Researcher: What surface does this minibinder cover on its target, the bacterial coenzyme PQQ synthesis protein D? Here are the sequences.

Target: MSSEKKEIYRDRKFRRREGVFSEELEGEIILFDSRTKNTYVLNQIAGVIWDLCDGENTPAQISLEISSALKVDSEVVLNDVLNTIEYMLEKGLVEVE

Starting binder: MSERVRKRLEELKRGGGDRLRLEPIVEEADPDVDPEEILEGFREHMEELVEEIPDEEEKEERREKVEKELEALERLIEEAERAAQ

Here is the predicted structure of the unmutated complex.
């Protein structure tokens, strides 16, 4: 994700699209997109990002929650969060609020 | 913050914070693969993991949990297929 896109998206709210169904399986999240019929498997940390895409959280807020809880560098986490959300946006799994 | 998110973060913290476990990963399955085939693959994989648990009491608890999760996933797939257009 380019630096310009990161600045645009870091303070936008994202939410899971209604046609994407999810279930947890042993700490991972299974997504089924009923529109595209695609299936996705998210590891634990991607699942946290997915869960926090609730229409109320921005990538900056998601990054702070994760970095505070896990005591890791917030800049590294923010970059990972933004890349993950961009991927999910590209696949139609989340929407900009 | 939902209780589910907080619980997930606590489990990640207990896992020691290995770089591999903290990198977000999203894998897309082949869209030509039938969702029921995906479910069966998960079932086989999870049963293998459970069988490797040495403690018999823990193994049985985990087996019951996994079975409930797989049943929930099966119902989800059926619901999602009905919703598909």
């Amino acid at each position: 994700m380019s630096s310009e896109k990161k600045e645009i998206y870091r303070d936008r709210k994202f939410r899971r699209r209604e046609g994407v169904f999810s279930e947890e399986l042993e700490g991972e999240i299974i997504l089924f997109d009923s529109r595209t019929k695609n299936t996705y498997v998210l590891n634990q940390i991607a699942g946290v990002i997915w869960d926090l895409c609730d229409g109320e959280n921005t990538p900056a807020q998601i990054s702070l929650e994760i970095s505070s809880a896990l005591k890791v560098d917030s800049e590294v986490v923010l970059n990972d969060v933004l890349n993950t959300i961009e991927y999910m946006l590209e696949k139609g799994l989340v929407e900009v609020e | 913050m939902s209780e589910r998110v907080r619980k997930r973060l606590e489990e990640l913290k207990r896992g020691g914070g290995d770089r591999l476990r903290l990198e977000p990963i999203v894998e897309e399955a082949d869209p030509d693969v039938d969702p029921e085939e995906i479910l069966e693959g998960f079932r086989e994989h999870m049963e293998e993991l459970v069988e490797e648990i040495p403690d018999e009491e823990e193994k049985e608890e985990r087996r019951e949990k996994v079975e409930k999760e797989l049943e929930a996933l099966e119902r989800l797939i059926e619901e999602a297929e009905r919703a598909a257009q």

Modeller: It covers a sheet and the neighbouring helices. The binder's strand runs along target residues Thr39 to Asn43, its first helix lies against the target's Val48 and Leu70, and its other helices cover the sheet from Phe21 to Phe32. All structures and outcomes here come from calculation, not experiment.

Researcher: The first trial is P24V+I25V, in the binder's strand. What happens?

Modeller: It is predicted to diminish binding. Binder Pro24 sits in a pocket formed by the target's Ile45, Ala46, Ile49, Asp80 and Thr84, while Ile25 pairs its backbone with target Asn43. The variant cannot be placed reliably, so its contacts are unknown, but losing proline's rigid ring may spoil the fit.

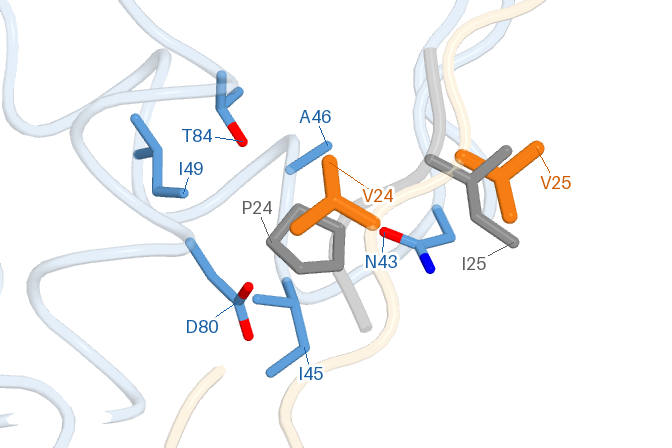
P24V+I25V near target Asn43, Ile45 and Ile49, with old side chains gray, new ones orange and target residues blue. Dashes in these pictures mark polar contacts in a single prediction; the text counts only contacts that most of the models share.

Researcher: What about L9Y+L73F+A84V, in the first and third helices?

Modeller: That is a poorer predicted binder. Binder Leu9 rests against target Val48, Ala69 and Leu70, binder Leu73 meets target Glu23 and Ile30, and Ala84 is peripheral. Aromatic rings might crowd the leucine sites, though there is no dependable structure to confirm it.

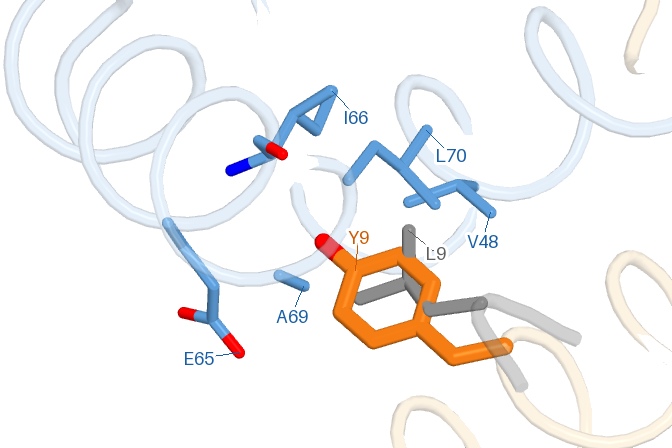
L9Y beside target Val48, Ala69 and Leu70.

Researcher: And E27L+R62F+L76F?

Modeller: Predicted affinity is far lower, and the pose is uncertain. Phenylalanine cannot keep binder Arg62's salt bridge to target Glu26, and may be too bulky where Leu76 lies over target Phe21, Ser22 and Glu23. Binder Glu27 bonds to target Val41 through its backbone, which leucine could in principle also do.

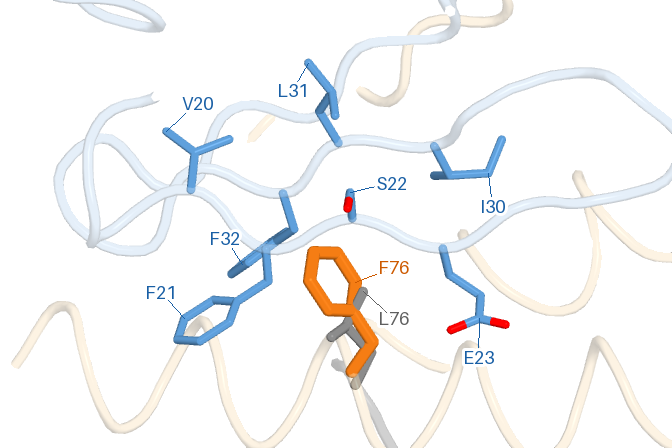
L76F near target Phe21, Ser22 and Glu23, with the variant overlaid on the earlier pose.

Researcher: How does L9Y+E28Q+E81F fare?

Modeller: The calculation disfavors it. In the loop after the binder's strand, Gln28 keeps glutamate's contacts with target Asn38 and Tyr40 but, being neutral, loses the salt bridge to Lys91. Binder Tyr9 retains Ala69 but not Val48 or Leu70, and Phe81 only grazes the target. Binder Ala80 gains target Ser34, while hydrogen bonds from Glu11 and Arg21 to target Gln44 disappear. Any of these losses could contribute.

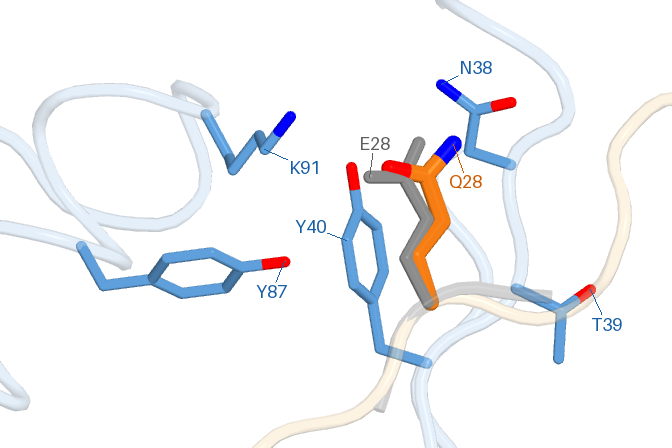
E28Q beside target Asn38, Tyr40 and Lys91.

Researcher: What does E28V+F42V do?

Modeller: This variant is expected to be a weaker binder, and its placement is unresolved. Valine offers no charge to target Lys91. In the binder's second helix, it is also probably too short to replace Phe42 across the target's Leu25, Ile30 and Val41.

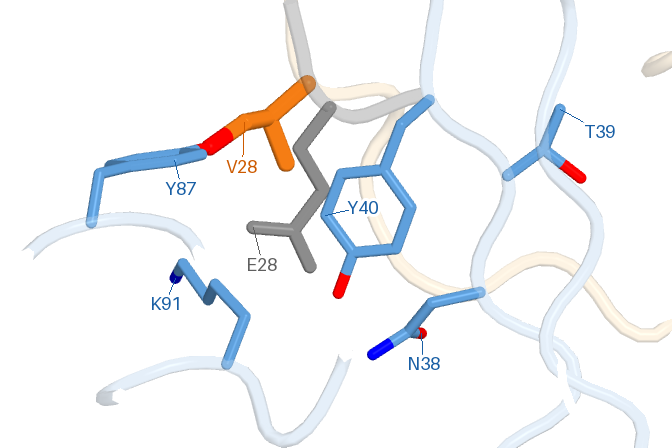
E28V near target Asn38, Tyr40 and Lys91.

Researcher: Suppose the substitutions are I25V+E28L+A84R.

Modeller: Predicted affinity drops. Leucine cannot make binder Glu28's polar links to target Asn38 and Lys91, Val25 trims a side chain touching target Asn43, and Arg84 brings positive charge near target Lys37. Without a trustworthy pose, these remain possible causes.

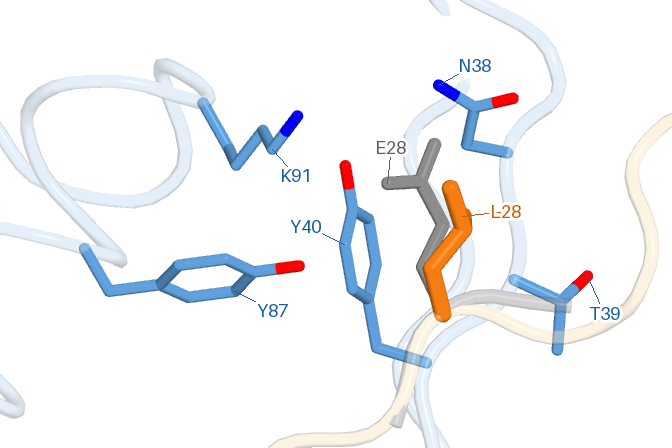
E28L with target Asn38, Tyr40 and Lys91.

Researcher: What comes of L9F+P31S?

Modeller: It is disfavored by the calculation, with no clear binding arrangement. Phenylalanine is hydrophobic like binder Leu9, but its flat ring may fit poorly among target Val48, Ala69 and Leu70. Binder Pro31 only brushes target Asn38, though serine could loosen that loop.

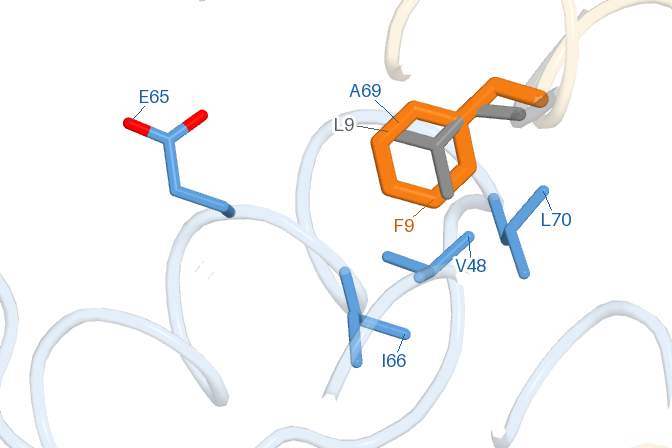
L9F near target Val48, Ala69 and Leu70.

Researcher: Take three neighbouring substitutions, E23R+P24I+I25V.

Modeller: Together they are predicted to diminish binding. Binder Glu23 and Ile25 both hydrogen-bond to target Asn43, flanking Pro24 in its pocket. The altered stretch has no reliable placement, so the result says little about any one substitution.

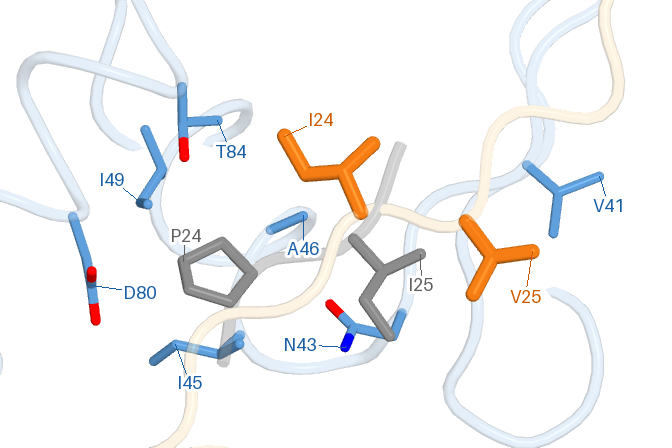
P24I and I25V near target Asn43, Ile45 and Ile49, with the variant overlaid on the earlier pose.

Researcher: How about P31K+R62S+L73I?

Modeller: That is a much poorer predicted binder. Serine gives up binder Arg62's salt bridge with target Glu26. Isoleucine branches closer to the backbone than Leu73 and may sit differently against target Glu23 and Ile30, while Lys31 removes a loop proline. The modelled complex is too uncertain to separate these effects.

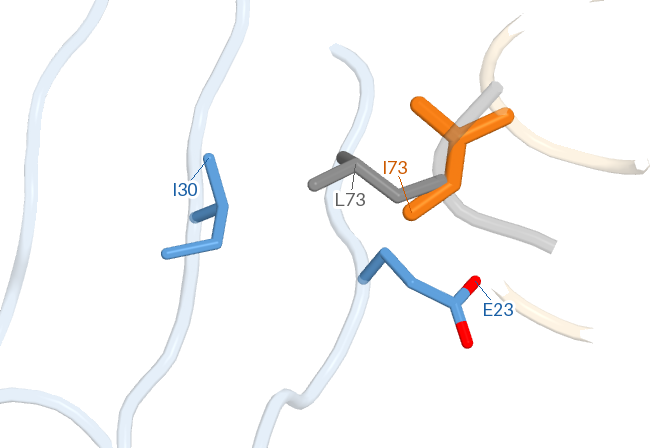
L73I near target Glu23 and Ile30, with the variant overlaid on the earlier pose.

Researcher: And I25L+E27D, within the strand?

Modeller: Predicted affinity is lower. Yet binder Leu25 keeps the bonds to target Asn43, and Asp27 keeps the backbone pairing with Val41. Binder Arg21 loses its hydrogen bond to target Gln44, but the contacts do not fully explain the result. Leucine and aspartate generally suit strands less well than the residues they replace, which may matter.

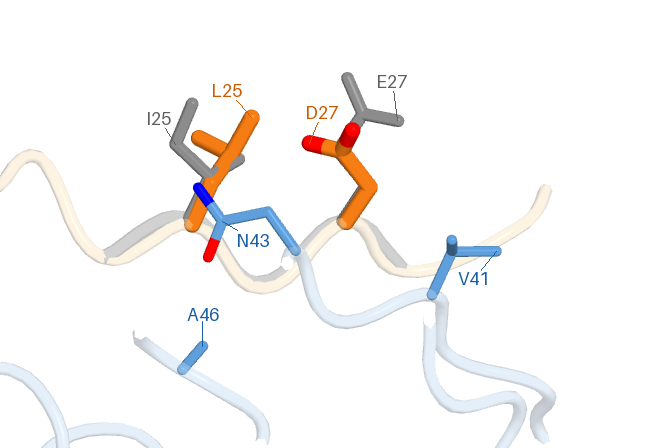
I25L+E27D beside target Val41, Asn43 and Ala46.

Researcher: What is the outcome of R62P+A80G+A84E, all in the third helix?

Modeller: A weaker binder is expected, with its position in doubt. Proline removes the salt bridge to target Glu26, and glycine removes the methyl group that binder Ala80 sets against target Phe21 and Phe32. Both also tend to destabilize helices. Position 84 had little contact to lose.

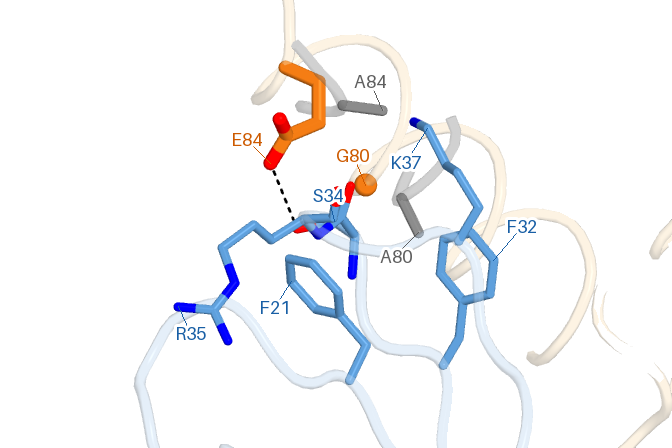
A80G and A84E near target Phe21, Phe32 and Lys37.

Researcher: What about E23G+V26A?

Modeller: The calculation disfavors the pair and yields no firm pose. Binder Val26 occupies a hydrophobic site formed by target Tyr40, Leu42 and Tyr87, which alanine would probably underfill. Gly23 could still bond to target Asn43 through its backbone, but makes the loop more flexible.

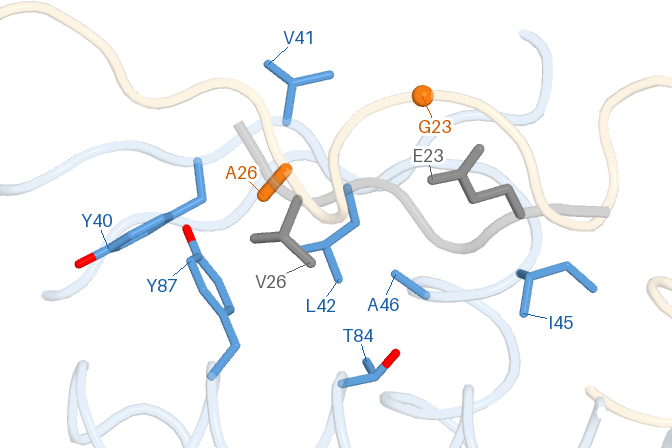
V26A and E23G with target Tyr40, Leu42 and Tyr87.

Researcher: In the first helix, what does R4E+L9A do?

Modeller: It is predicted to diminish binding. Binder Arg4 forms a salt bridge with target Asp51, which glutamate would tend to repel. Ala9 would cover less of target Val48, Ala69 and Leu70 than leucine does. Both are inferences, since the variant's pose is unreliable.

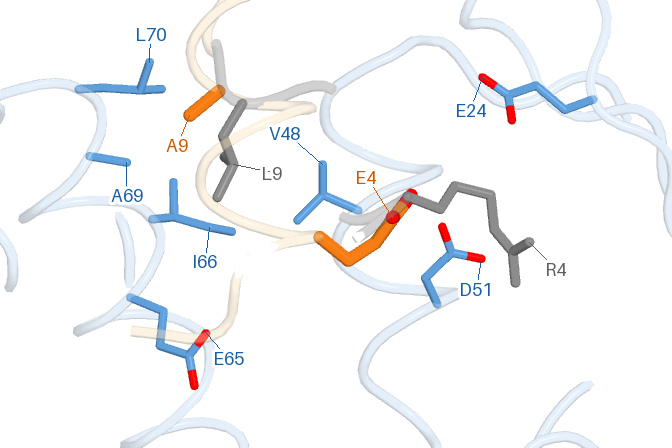
L9A and R4E near target Val48, Asp51 and Leu70.

Researcher: And K13D+E28I?

Modeller: This is a poorer predicted binder, without a settled pose. Binder Lys13 only skims target Ala69 and Leu70, whereas Glu28 has the salt bridge to Lys91. Every variant lacking that glutamate has been disfavored, suggesting its charge helps, although each carried other substitutions.

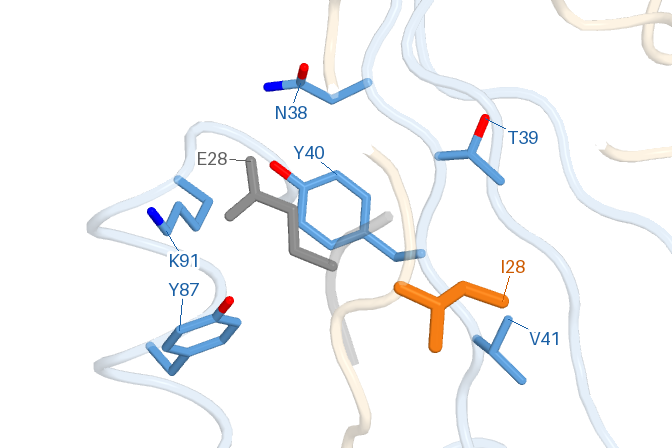
E28I near target Asn38, Tyr40 and Lys91, with the variant overlaid on the earlier pose.

Researcher: How does P24I+A72V, in the strand and third helix, compare?

Modeller: It is predicted to boost binding greatly, and replaces the starting binder as the best design so far. The strand slides by two residues. Binder Ile24 leaves Pro24's pocket for the target's Tyr40, Leu42 and Tyr87, previously met by Val26, and Leu22 moves in beside target Ile45, Ala46 and Asp80. Binder Glu23 takes over the Asn43 backbone pairing from Ile25, and Glu27 now pairs with target Thr39.

Binder Val72 reaches target Leu25 and Ile30 as well as the Glu23 that alanine touched. Binder Arg8 gains a hydrogen bond to target Gly27's backbone, while Leu9 loses target Leu70 and Arg21 loses Gln44. Better hydrophobic filling plausibly explains the gain, but neither substitution earns sole credit: P24I also appeared in a disfavored combination.

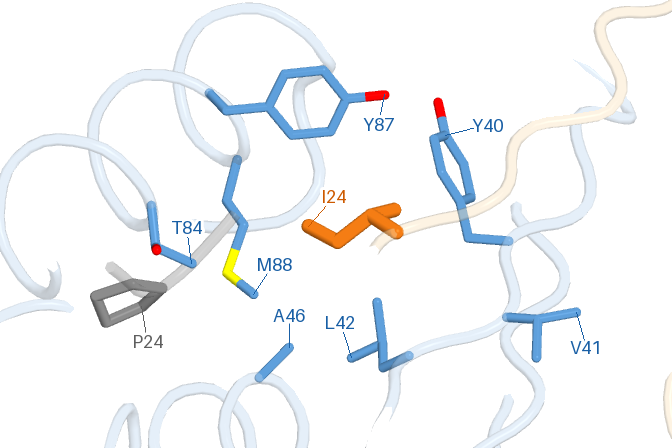
P24I near target Tyr40, Leu42 and Tyr87, with the earlier binder overlaid on the variant's pose.

Researcher: On that design, what does L22P+E23R+E27V do?

Modeller: Predicted affinity is higher, so these substitutions are carried forward too. Binder Pro22 keeps leucine's contacts and adds target Ile49 and Thr84, filling the pocket as Pro24 originally did. Arg23 keeps the pairing with target Asn43 and adds further hydrogen bonding there. Val27, a good strand former, preserves the pairing with target Thr39.

Binder Arg21 gains a salt bridge to target Asp80 and Leu9 regains Leu70, though contacts with target Gly47, Val77 and Lys37 are lost elsewhere. Proline seems to suit this pocket in either alignment, but its effect is not isolated.

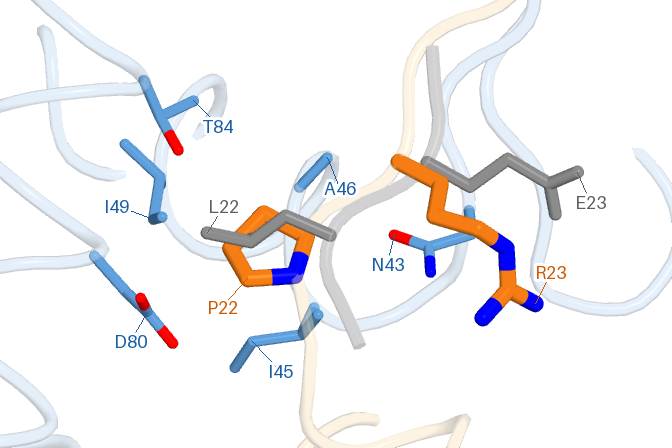
L22P+E23R beside target Asn43, Ile45, Ile49 and Thr84.

Researcher: What about adding R8Y+R19D+K65L?

Modeller: Predicted binding is essentially unchanged, so they are not kept. Binder Arg8 forms salt bridges with target Glu24 and Asp51; Tyr8 instead hydrogen-bonds to Glu24 and still touches Val48, but loses Gly27 and Ile29. Binder Leu65 trades lysine's salt bridge to target Glu28 and hydrogen bond to Glu26 for contact with Leu25 and Glu26. Asp19 stays marginal, and binder Glu11 loses its bond to target Gln44. Nonpolar contact may offset the polar losses.

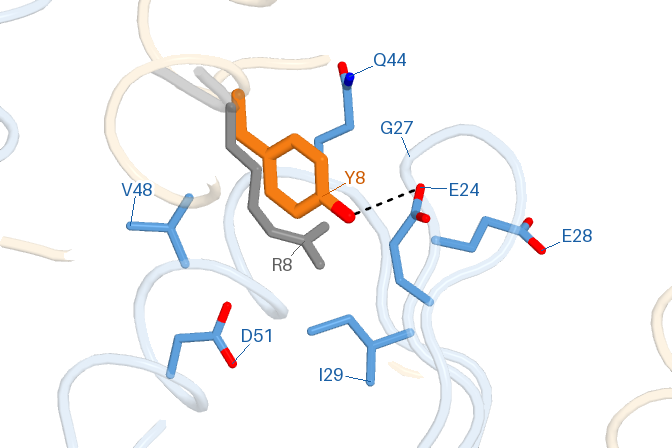
R8Y near target Glu24, Val48 and Asp51.

Researcher: Which design is best overall?

Modeller: The one carrying L22P+E23R+P24I+E27V+A72V. It is expected to be a far stronger binder than the start, and its interface is modelled with confidence.

Final binder: MSERVRKRLEELKRGGGDRLRPRIIVVEADPDVDPEEILEGFREHMEELVEEIPDEEEKEERREKVEKELEVLERLIEEAERAAQ

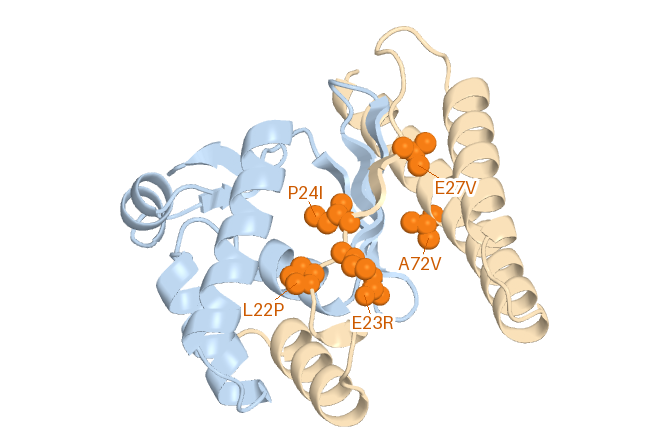
The whole final complex, with the target pale blue, the binder pale orange and side chains that differ from the start as orange spheres.

Researcher: What does this target want from a binder?

Modeller: The predictions favor a strand pairing with target Asn43, Val41 and Thr39, here through binder positions 23, 25 and 27. Beside it, they favor proline at binder position 22 in the Ile45 and Ile49 pocket, and a branched hydrophobic residue at 24 against Tyr40, Leu42 and Tyr87.

The binder's helices supply hydrophobic cover: Leu9 against target Val48 and Leu70, Phe42 against Val41, Val72 against Leu25 and Ile30, and Leu73, Leu76 and Ala80 around Phe32. Complementary charges border it, with binder Arg4 facing target Asp51, Arg21 facing Asp80, Glu28 facing Lys91 and Arg62 facing Glu28. Binder positions 8 and 65 appear more tolerant.

The predictions argue against aromatic rings or alanine at binder position 9, removing the charges at 28 or 62, shrinking hydrophobic anchors, and putting proline or glycine in the third helix. These warnings come from combined substitutions on the starting pose, and a side chain's role can change when the strand shifts.